# Fitting a helical minibinder to a putative pre-16S rRNA nuclease

This site asks a binder to cover nonpolar side chains while accommodating the charged and polar groups scattered among them. It belongs to a putative pre-16S rRNA nuclease from the Patescibacteria group and is built mostly from helices, with strand and loop residues alongside. The binder has 71 residues and meets it with its second and third helices. All structures and binding outcomes here come from computation, and none has been measured.

The target sequence is MKGKTTIMNMGRVLAIDYGTKRVGLATAWAGLAEPLKVIQNDGTNALYATLQAVIEEIRPELIVVGLSENEMAEQTRTFVKNLKEYLWQSMEAVPEFVFTDETLSSAEVQRKLKEAGHRDLRQEMIDHYAAAQFLQEYLDLHQSSESQ

The starting binder is NMTADEIEALVESGDVTDEEYDEADDALLDMMYDGFEALEESDDEEDKKEINRMIYRAFSLMVDLFRVHRQ

Folding the sequences together gives this model.
């Protein structure tokens, strides 16, 4: 296997659920994902500085970024490119970034919650849950080989 | 109402009827609403951590339930 096995079994992982107004974060250790927090996105370099501080605190070996299949995916790829460029100027070592497709199931659940309740509060309160959920799925697919 | 443990067992079974889906989905939605209200009312950070874990579990089960039902 062309070097794919080592990263998925190691260390702390950070997940980023990028949105134009809010960014949801989750972490994982030993294959178990947990929601971390939601941070505001005002469209400036302040977001990158905040993310650098989180990355320096968490010290992840891998950063997993969720991708949707719409216009948001293109914005997410641009965000990651810009974040990497920012980090390269500021840090001695920049963690590896990988993308994972955010499933329709997650998107539908988020949409349902947004429509069913107090929109602003629920958006703020769920982005990190969504990040933890797709991180857990990613880890299960890349660390689990217990299927029989 | 179904409990989170019962819903988890239902998801793990891999065979969810439309009626089971509707009942479980409603229960999970109620759990999340109750959790959000509890967060707004809580002044204790350790209490908030437990509430957040409950909400996250419910969210995760909703995703898994939707996926299994769609298969």
């Amino acid at each position: 296997m062309k070097g794919k096995t080592t990263i998925m079994n190691m260390g702390r992982v950070l997940a980023i659920d990028y949105g134009t107004k809010r960014v949801g974060l989750a972490t994982a250790w030993a294959g178990l994902a947990e929601p971390l927090k939601v941070i505001q996105n005002d469209g400036t370099n302040a977001l990158y500085a905040t993310l650098q501080a989180v990355i320096e605190e968490i010290r992840p070996e891998l950063i997993v970024v969720g991708l949707s299949e719409n216009e948001m995916a293109e914005q997410t790829r641009t965000f990651v490119k810009n974040l990497k460029e920012y980090l390269w100027q500021s840090m001695e070592a920049v963690p590896e970034f990988v993308f994972t497709d955010e499933t329709l199931s997650s998107a539908e659940v988020q949409r349902k919650l947004k429509e069913a309740g107090h929109r602003d509060l629920r958006q703020e309160m769920i982005d990190h849950y969504a990040a933890a959920q797709f991180l857990q799925e990613y880890l299960d697919l890349h660390q689990s080989s217990e299927s029989q | 109402n179904m409990t989170a443990d019962e819903i988890e067992a239902l998801v793990e079974s891999g065979d969810v009827t439309d009626e089971e889906y509707d009942e479980a989905d409603d229960a999970l939605l109620d759990m999340m609403y109750d959790g959000f209200e509890a967060l707004e009312e809580s002044d204790d950070e350790e209490d908030k951590k437990e509430i957040n874990r409950m909400i996250y579990r419910a969210f995760s089960l909703m995703v898994d339930l939707f996926r299994v039902h769609r298969q």

Each round makes substitutions in the binder and is compared with the baseline, the best design up to that point.

## The face of helix 3 and its neighbors

What happens on changing isoleucine 55 to leucine and phenylalanine 59 to methionine? Predicted affinity is far lower. In the starting binder, Ile55 rests against target Tyr129, while Phe59 lies among target Val109, Gln110, Leu113, Tyr129, Ala130 and Gln133. The variant has no reliable modelled placement. A flexible methionine may fill that space less well than a flat ring, though either substitution could be responsible.

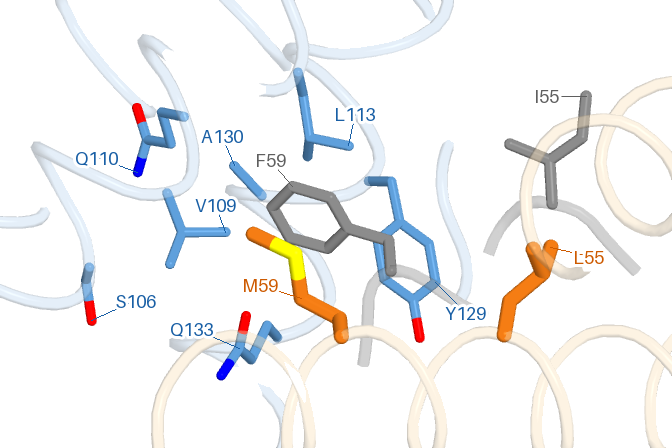
Isoleucine 55 to leucine and phenylalanine 59 to methionine near target Val109, Leu113 and Tyr129, with old side chains gray, new ones orange and target residues blue. The close-ups each come from a single predicted structure, whose polar contacts are dashed; some don't hold up in repeat predictions, and the text doesn't count them.

How does valine 63 to asparagine fare? Predicted affinity is essentially unchanged. Valine packs against target Ser105, Ser106, Val109 and Gln133. Asparagine gives up Val109 but hydrogen-bonds to Ser105 and the backbone of Ser106, and binder Ser60 gains a hydrogen bond to target Gln133. This partly polar patch seems to accept either chemistry. The baseline stays.

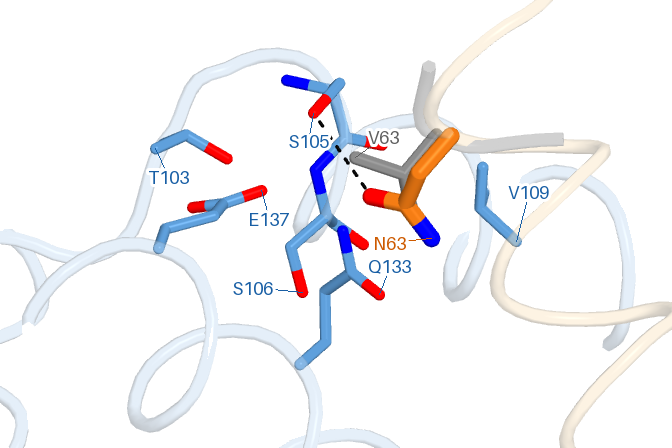
Valine 63 to asparagine beside target Ser105, Ser106, Val109 and Gln133.

What about leucine 29 to arginine with arginine 67 to glutamine? The pair is expected to leave affinity about where it was. Leu29 only grazes target Leu113, and its replacement brings a positive charge near target Lys112. Gln67 trades a salt bridge with target Glu137 for a hydrogen bond to target Ser105, which may compensate. Neither substitution is kept.

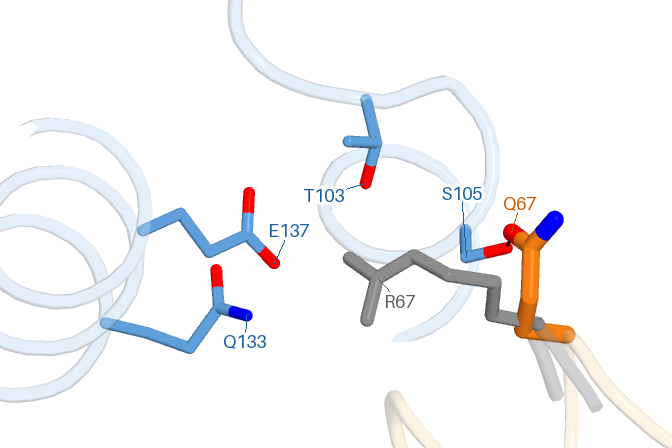
Arginine 67 to glutamine near target Ser105 and Glu137.

Where do leucine 39 to valine and methionine 62 to histidine lead? Together they are predicted to diminish binding. The shorter Val39 no longer reaches target Met125. His62 still touches target Val109, but offers that nonpolar side chain a more polar partner than methionine does. Either difference could explain the loss.

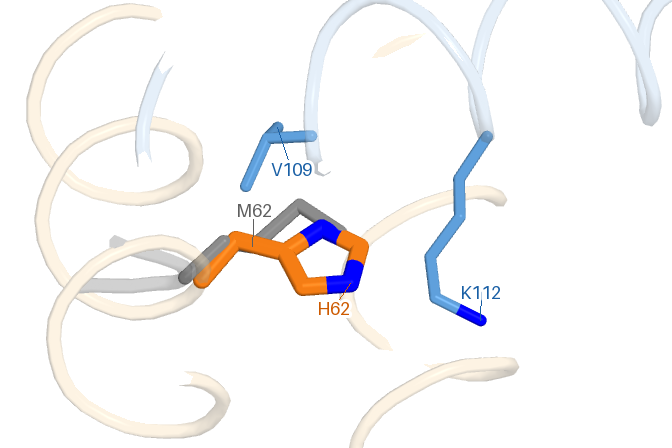
Methionine 62 to histidine beside target Val109 and Lys112.

What is the effect of isoleucine 55 to tyrosine? This substitution is expected to reduce affinity. Isoleucine packs against target Tyr129, whereas the larger tyrosine hardly meets it, and binder Tyr33 loses contact with target Ala116. The position probably suits a compact aliphatic side chain better than a ring.

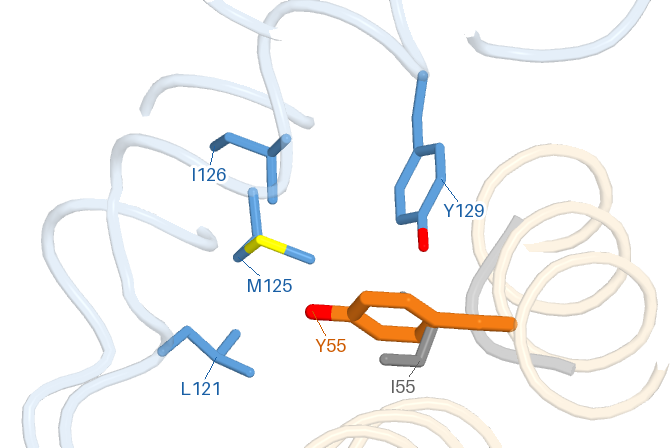
Isoleucine 55 to tyrosine near target Met125 and Tyr129.

## Between the target's helices

How does the binder respond to tyrosine 33 to arginine and phenylalanine 59 to valine? Predicted affinity is much lower. Arg33 forms a salt bridge with target Asp120, replacing the tyrosine's packing against target Ala116 and Arg122 and its hydrogen bond to the Ala116 backbone. Val59 retains only target Tyr129 from the ring's broad set of neighbors. The vacated space is a plausible cause, although this pair cannot isolate it.

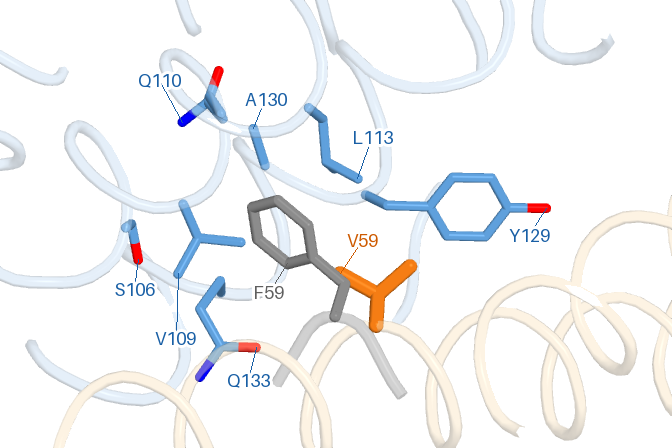
Phenylalanine 59 to valine among target Val109, Leu113, Tyr129, Ala130 and Gln133.

And aspartate 25 to glutamate with phenylalanine 59 to tyrosine? Binding is predicted to hold steady. Glu25 preserves the salt bridge to target Lys112. Tyr59 keeps nearly all the phenylalanine's packing, and adds hydrogen bonds to target Ser106 and Gln110. Retaining both the charge and the ring appears to preserve the fit, but the extra bonds bring no evident gain, and the baseline stands.

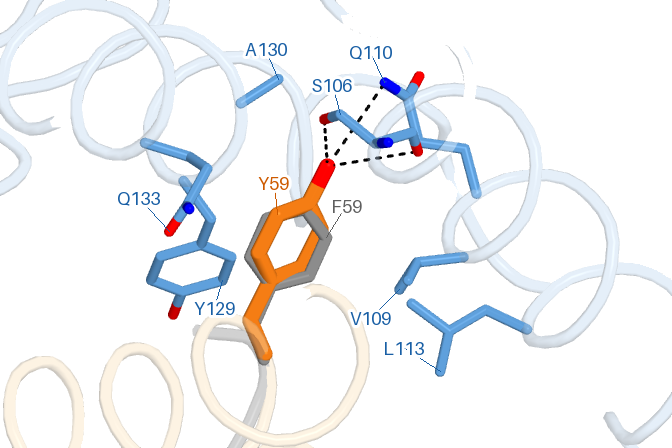
Phenylalanine 59 to tyrosine near target Ser106, Gln110, Leu113 and Tyr129.

What follows from leucine 39 to isoleucine with phenylalanine 59 to valine? The combination is predicted to diminish binding sharply. Leu39 ordinarily contacts target Met125 and Phe59 spans the target's helices, but the variant yields no dependable arrangement in which to compare them. Val59 has now fared poorly with two different partners, which casts suspicion on the missing ring.

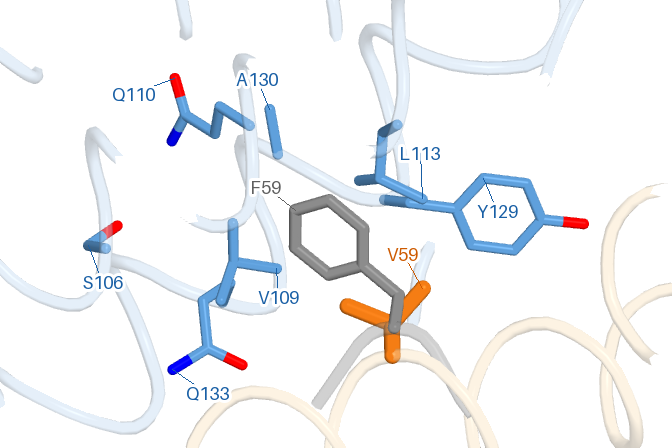
Phenylalanine 59 to valine with target Val109, Leu113, Tyr129 and Ala130.

What comes of isoleucine 55 to valine and phenylalanine 59 to isoleucine? Predicted affinity is again far lower, and the complex cannot be modelled with confidence. Both side chains that normally meet target Tyr129 become smaller while remaining nonpolar. Hydrophobicity alone therefore seems insufficient here, and size and shape probably matter too.

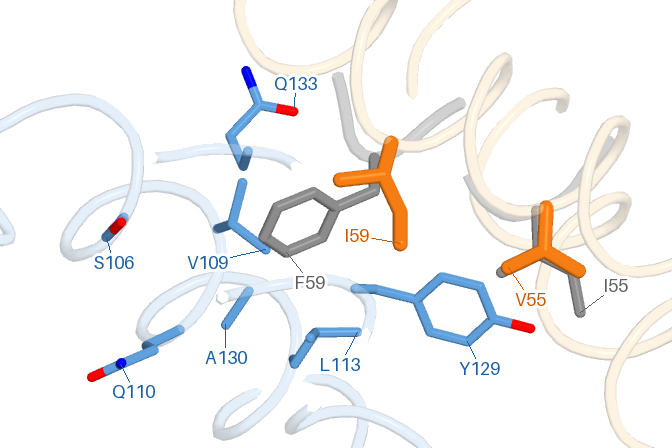
Isoleucine 55 to valine and phenylalanine 59 to isoleucine near target Leu113, Tyr129 and Gln133.

## The flanks of the interface

How does methionine 32 to arginine turn out? It is expected to reduce affinity. Methionine packs against target Leu113, while arginine pairs with target Asp120 and comes close to the positive target Arg119. The binder shifts, and although its Glu40 gains a salt bridge with target Arg122, its Asp25 loses the one with target Lys112 and its Phe59 leaves target Val109. The new ion pairs apparently do not repay the disruption.

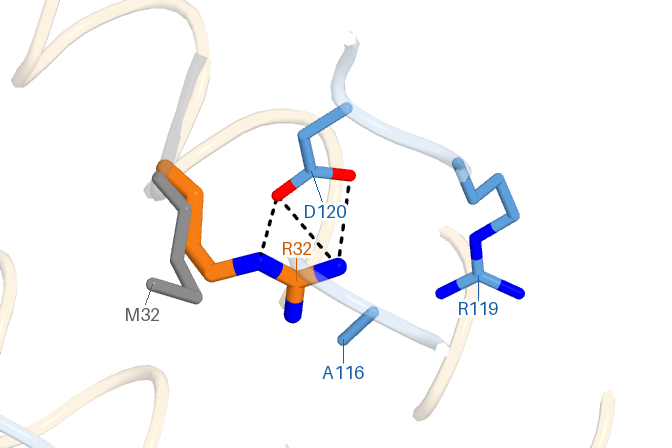
Methionine 32 to arginine near target Arg119 and Asp120, with the old binder superimposed on the new pose.

What if isoleucine 55 to tyrosine accompanies arginine 67 to leucine? Predicted affinity is much lower. Tyr55 does pack against target Met125 and Tyr129 this time, but binder Phe59 loses target Ala130. Leu67 touches target Ser105 and cannot form the arginine's salt bridge to target Glu137. The drop exceeds that for Tyr55 alone, suggesting that leucine adds a cost, perhaps because its surroundings are polar.

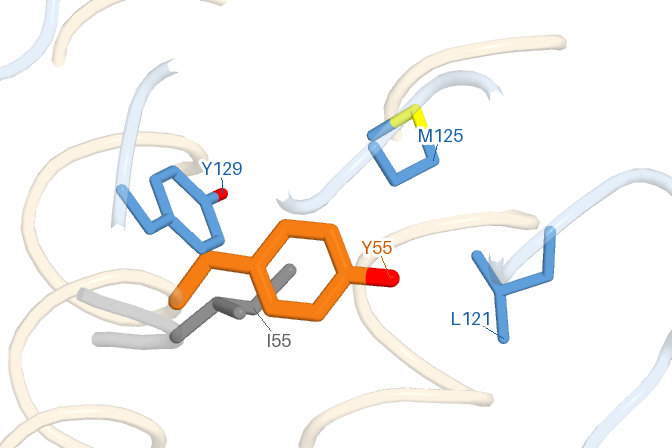
Isoleucine 55 to tyrosine beside target Leu121, Met125 and Tyr129.

What does serine 60 to threonine do? It is predicted to boost binding, and this design becomes the baseline. Both side chains only brush target Gln133, so the contacts do not explain the gain. Threonine keeps the hydroxyl and adds a methyl group, which might subtly alter local packing.

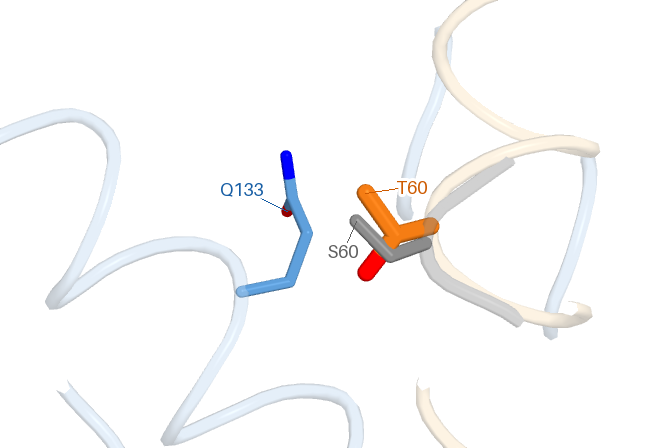
Serine 60 to threonine next to target Gln133.

With Thr60 in place, what about aspartate 34 to glutamate and glutamate 40 to serine? Predicted affinity hardly moves. Position 34 has no lasting contact with the target in either form, and Ser40 gives up only a marginal one with target Arg122. Both positions seem peripheral, and neither substitution is retained.

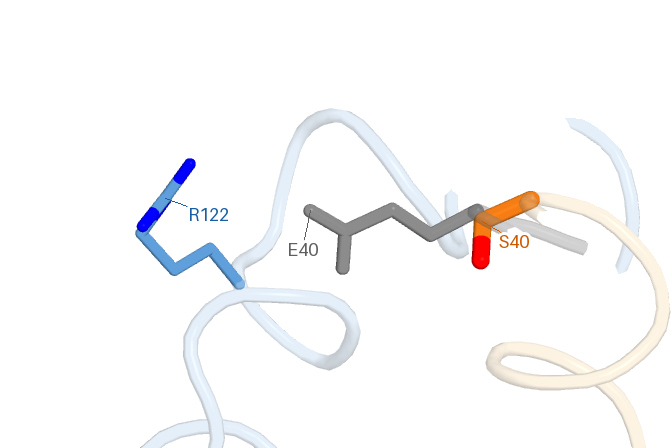
Glutamate 40 to serine near target Arg122.

How do aspartate 25 to tyrosine and tyrosine 56 to isoleucine fare? They are expected to reduce affinity greatly. Tyr25 cannot make the salt bridge to target Lys112 and scarcely touches it. Ile56 keeps target Tyr129 and Ala132, but loses target Pro35 and the hydrogen bond to the Ala132 backbone. Two separate parts of the interface change at once, so the cause is unresolved.

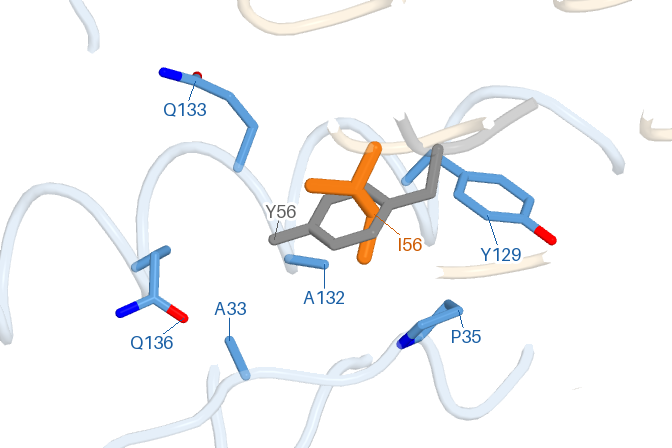
Tyrosine 56 to isoleucine among target Pro35, Tyr129 and Ala132.

What results from phenylalanine 36 to alanine with arginine 67 to histidine? Binding is predicted to stay about the same. Ala36 lies against target Asp120 and Leu121 in place of the ring's contact with target Ile126. His67 forfeits the salt bridge to target Glu137 and just skims target Ser105. Binder Met32 picks up target Leu121, so rearranged packing may cushion the losses. The baseline is unchanged.

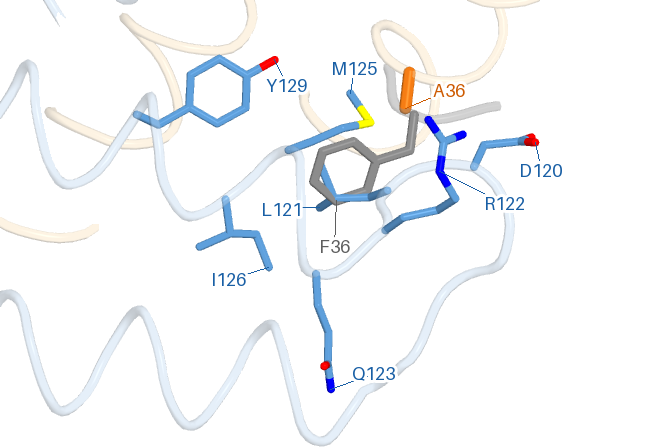
Phenylalanine 36 to alanine near target Asp120, Leu121 and Ile126.

## Around target Tyr129 and the His118 loop

What is the result of alanine 38 to isoleucine and asparagine 52 to threonine? Predicted affinity is higher, and both join Thr60 in the baseline. Thr52 packs against target Tyr129, where asparagine offered a hydrogen bond. Position 38 makes no persistent target contact before or after. Nonpolar contact with the ring may help, as may an effect of Ile38 within the binder, but their contributions cannot be separated.

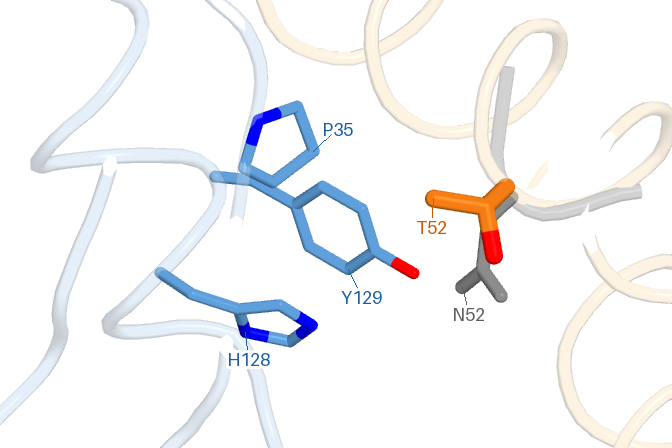
Asparagine 52 to threonine beside target Pro35, His128 and Tyr129.

What about methionine 32 to threonine with tyrosine 33 to aspartate? These are predicted to diminish binding severely, and no trustworthy complex emerges. In the baseline, Met32 meets target Leu113, while Tyr33 covers target Ala116, Gly117 and Leu121 and hydrogen-bonds to the backbone of target Leu113 and Gly117. Two short polar side chains, one of them charged, may suit this largely nonpolar surface poorly.

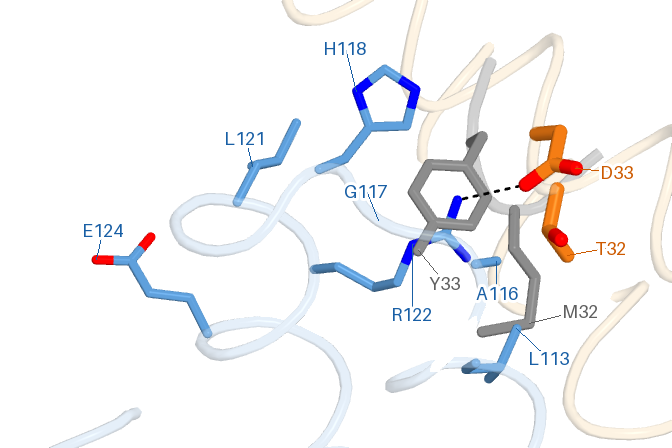
Methionine 32 to threonine and tyrosine 33 to aspartate near target Leu113, Ala116, Gly117 and Leu121.

How do tyrosine 33 to alanine and tyrosine 56 to valine play out? The pair is expected to enhance affinity, and both enter the baseline. The tyrosines' backbone hydrogen bonds disappear. Ala33 sits against target His118, and Val56 keeps target Tyr129 and Ala132 while releasing target Pro35. The binder repositions, so that its Asp30 hydrogen-bonds to target His118, its Met32 moves from target Leu113 to Val109, and its Phe36 reaches target Tyr129. Removing bulk may allow a better overall fit. Since Ile56 makes similar contacts in a design that fares poorly, shrinking position 56 is not a sufficient explanation.

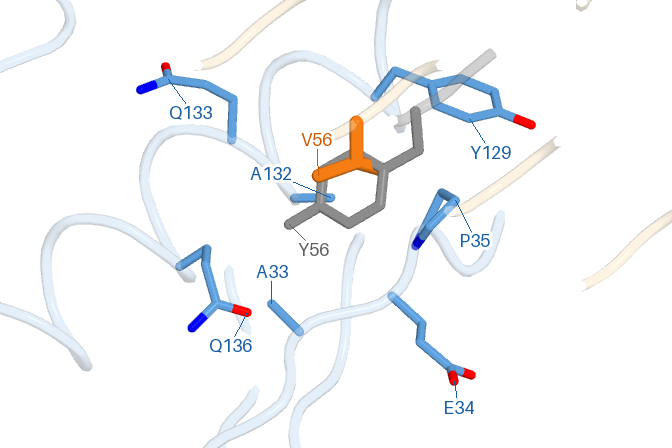
Tyrosine 56 to valine among target Pro35, Tyr129 and Ala132.

What does leucine 39 to valine do on this baseline? Predicted affinity shows no real change, and leucine stays. Either side chain makes only glancing contact with target Tyr129. This hints that His62 caused the earlier loss when paired with Val39, but Leu39 was then packed against target Met125, so the comparison is uncertain.

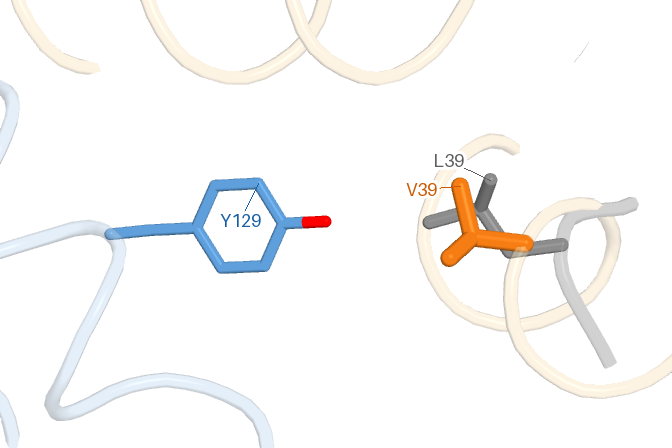
Leucine 39 to valine near target Tyr129.

## The whole interface

The best design carries Ala33, Ile38, Thr52, Val56 and Thr60. Its predicted affinity is far higher than that of the starting binder, and its interface is modelled with confidence.

Its sequence is NMTADEIEALVESGDVTDEEYDEADDALLDMMADGFEILEESDDEEDKKEITRMIVRAFTLMVDLFRVHRQ

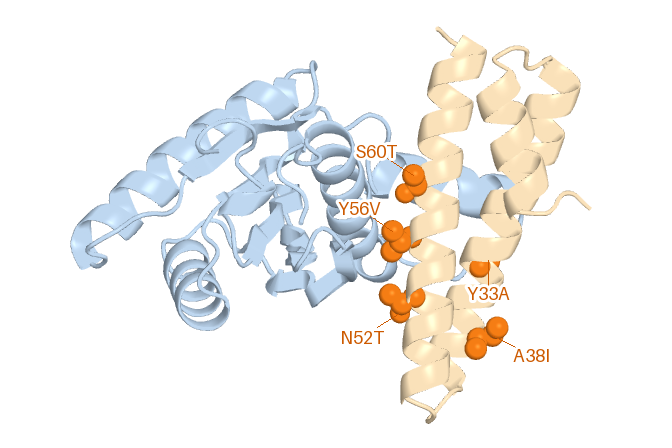
The final complex, with the target pale blue, the binder pale orange and side chains that differ from the start as orange spheres.

The predictions favor an aromatic ring at binder position 59, set among target Val109, Tyr129, Ala130 and Gln133. Phenylalanine or tyrosine serves, whereas every design with methionine, valine or isoleucine there fares far worse, though always alongside another substitution. Around target Tyr129 they favor compact side chains with nonpolar surface: Thr52, Ile55 and, in combination with Ala33, Val56. Threonine is also preferred to serine at binder position 60.

On the binder's second helix, the favored arrangement has nonpolar Met32, small Ala33 against target His118, and an acidic residue at 25 facing target Lys112. Binder positions 34, 36, 40, 63 and 67 appear more forgiving, with polar residues tolerated at 63 and 67. The predictions argue against tyrosine at 55 and arginine at 32, and less directly against charge at 33 and leucine at 67. Overall, they favor closely fitted packing over simply adding hydrogen bonds or salt bridges.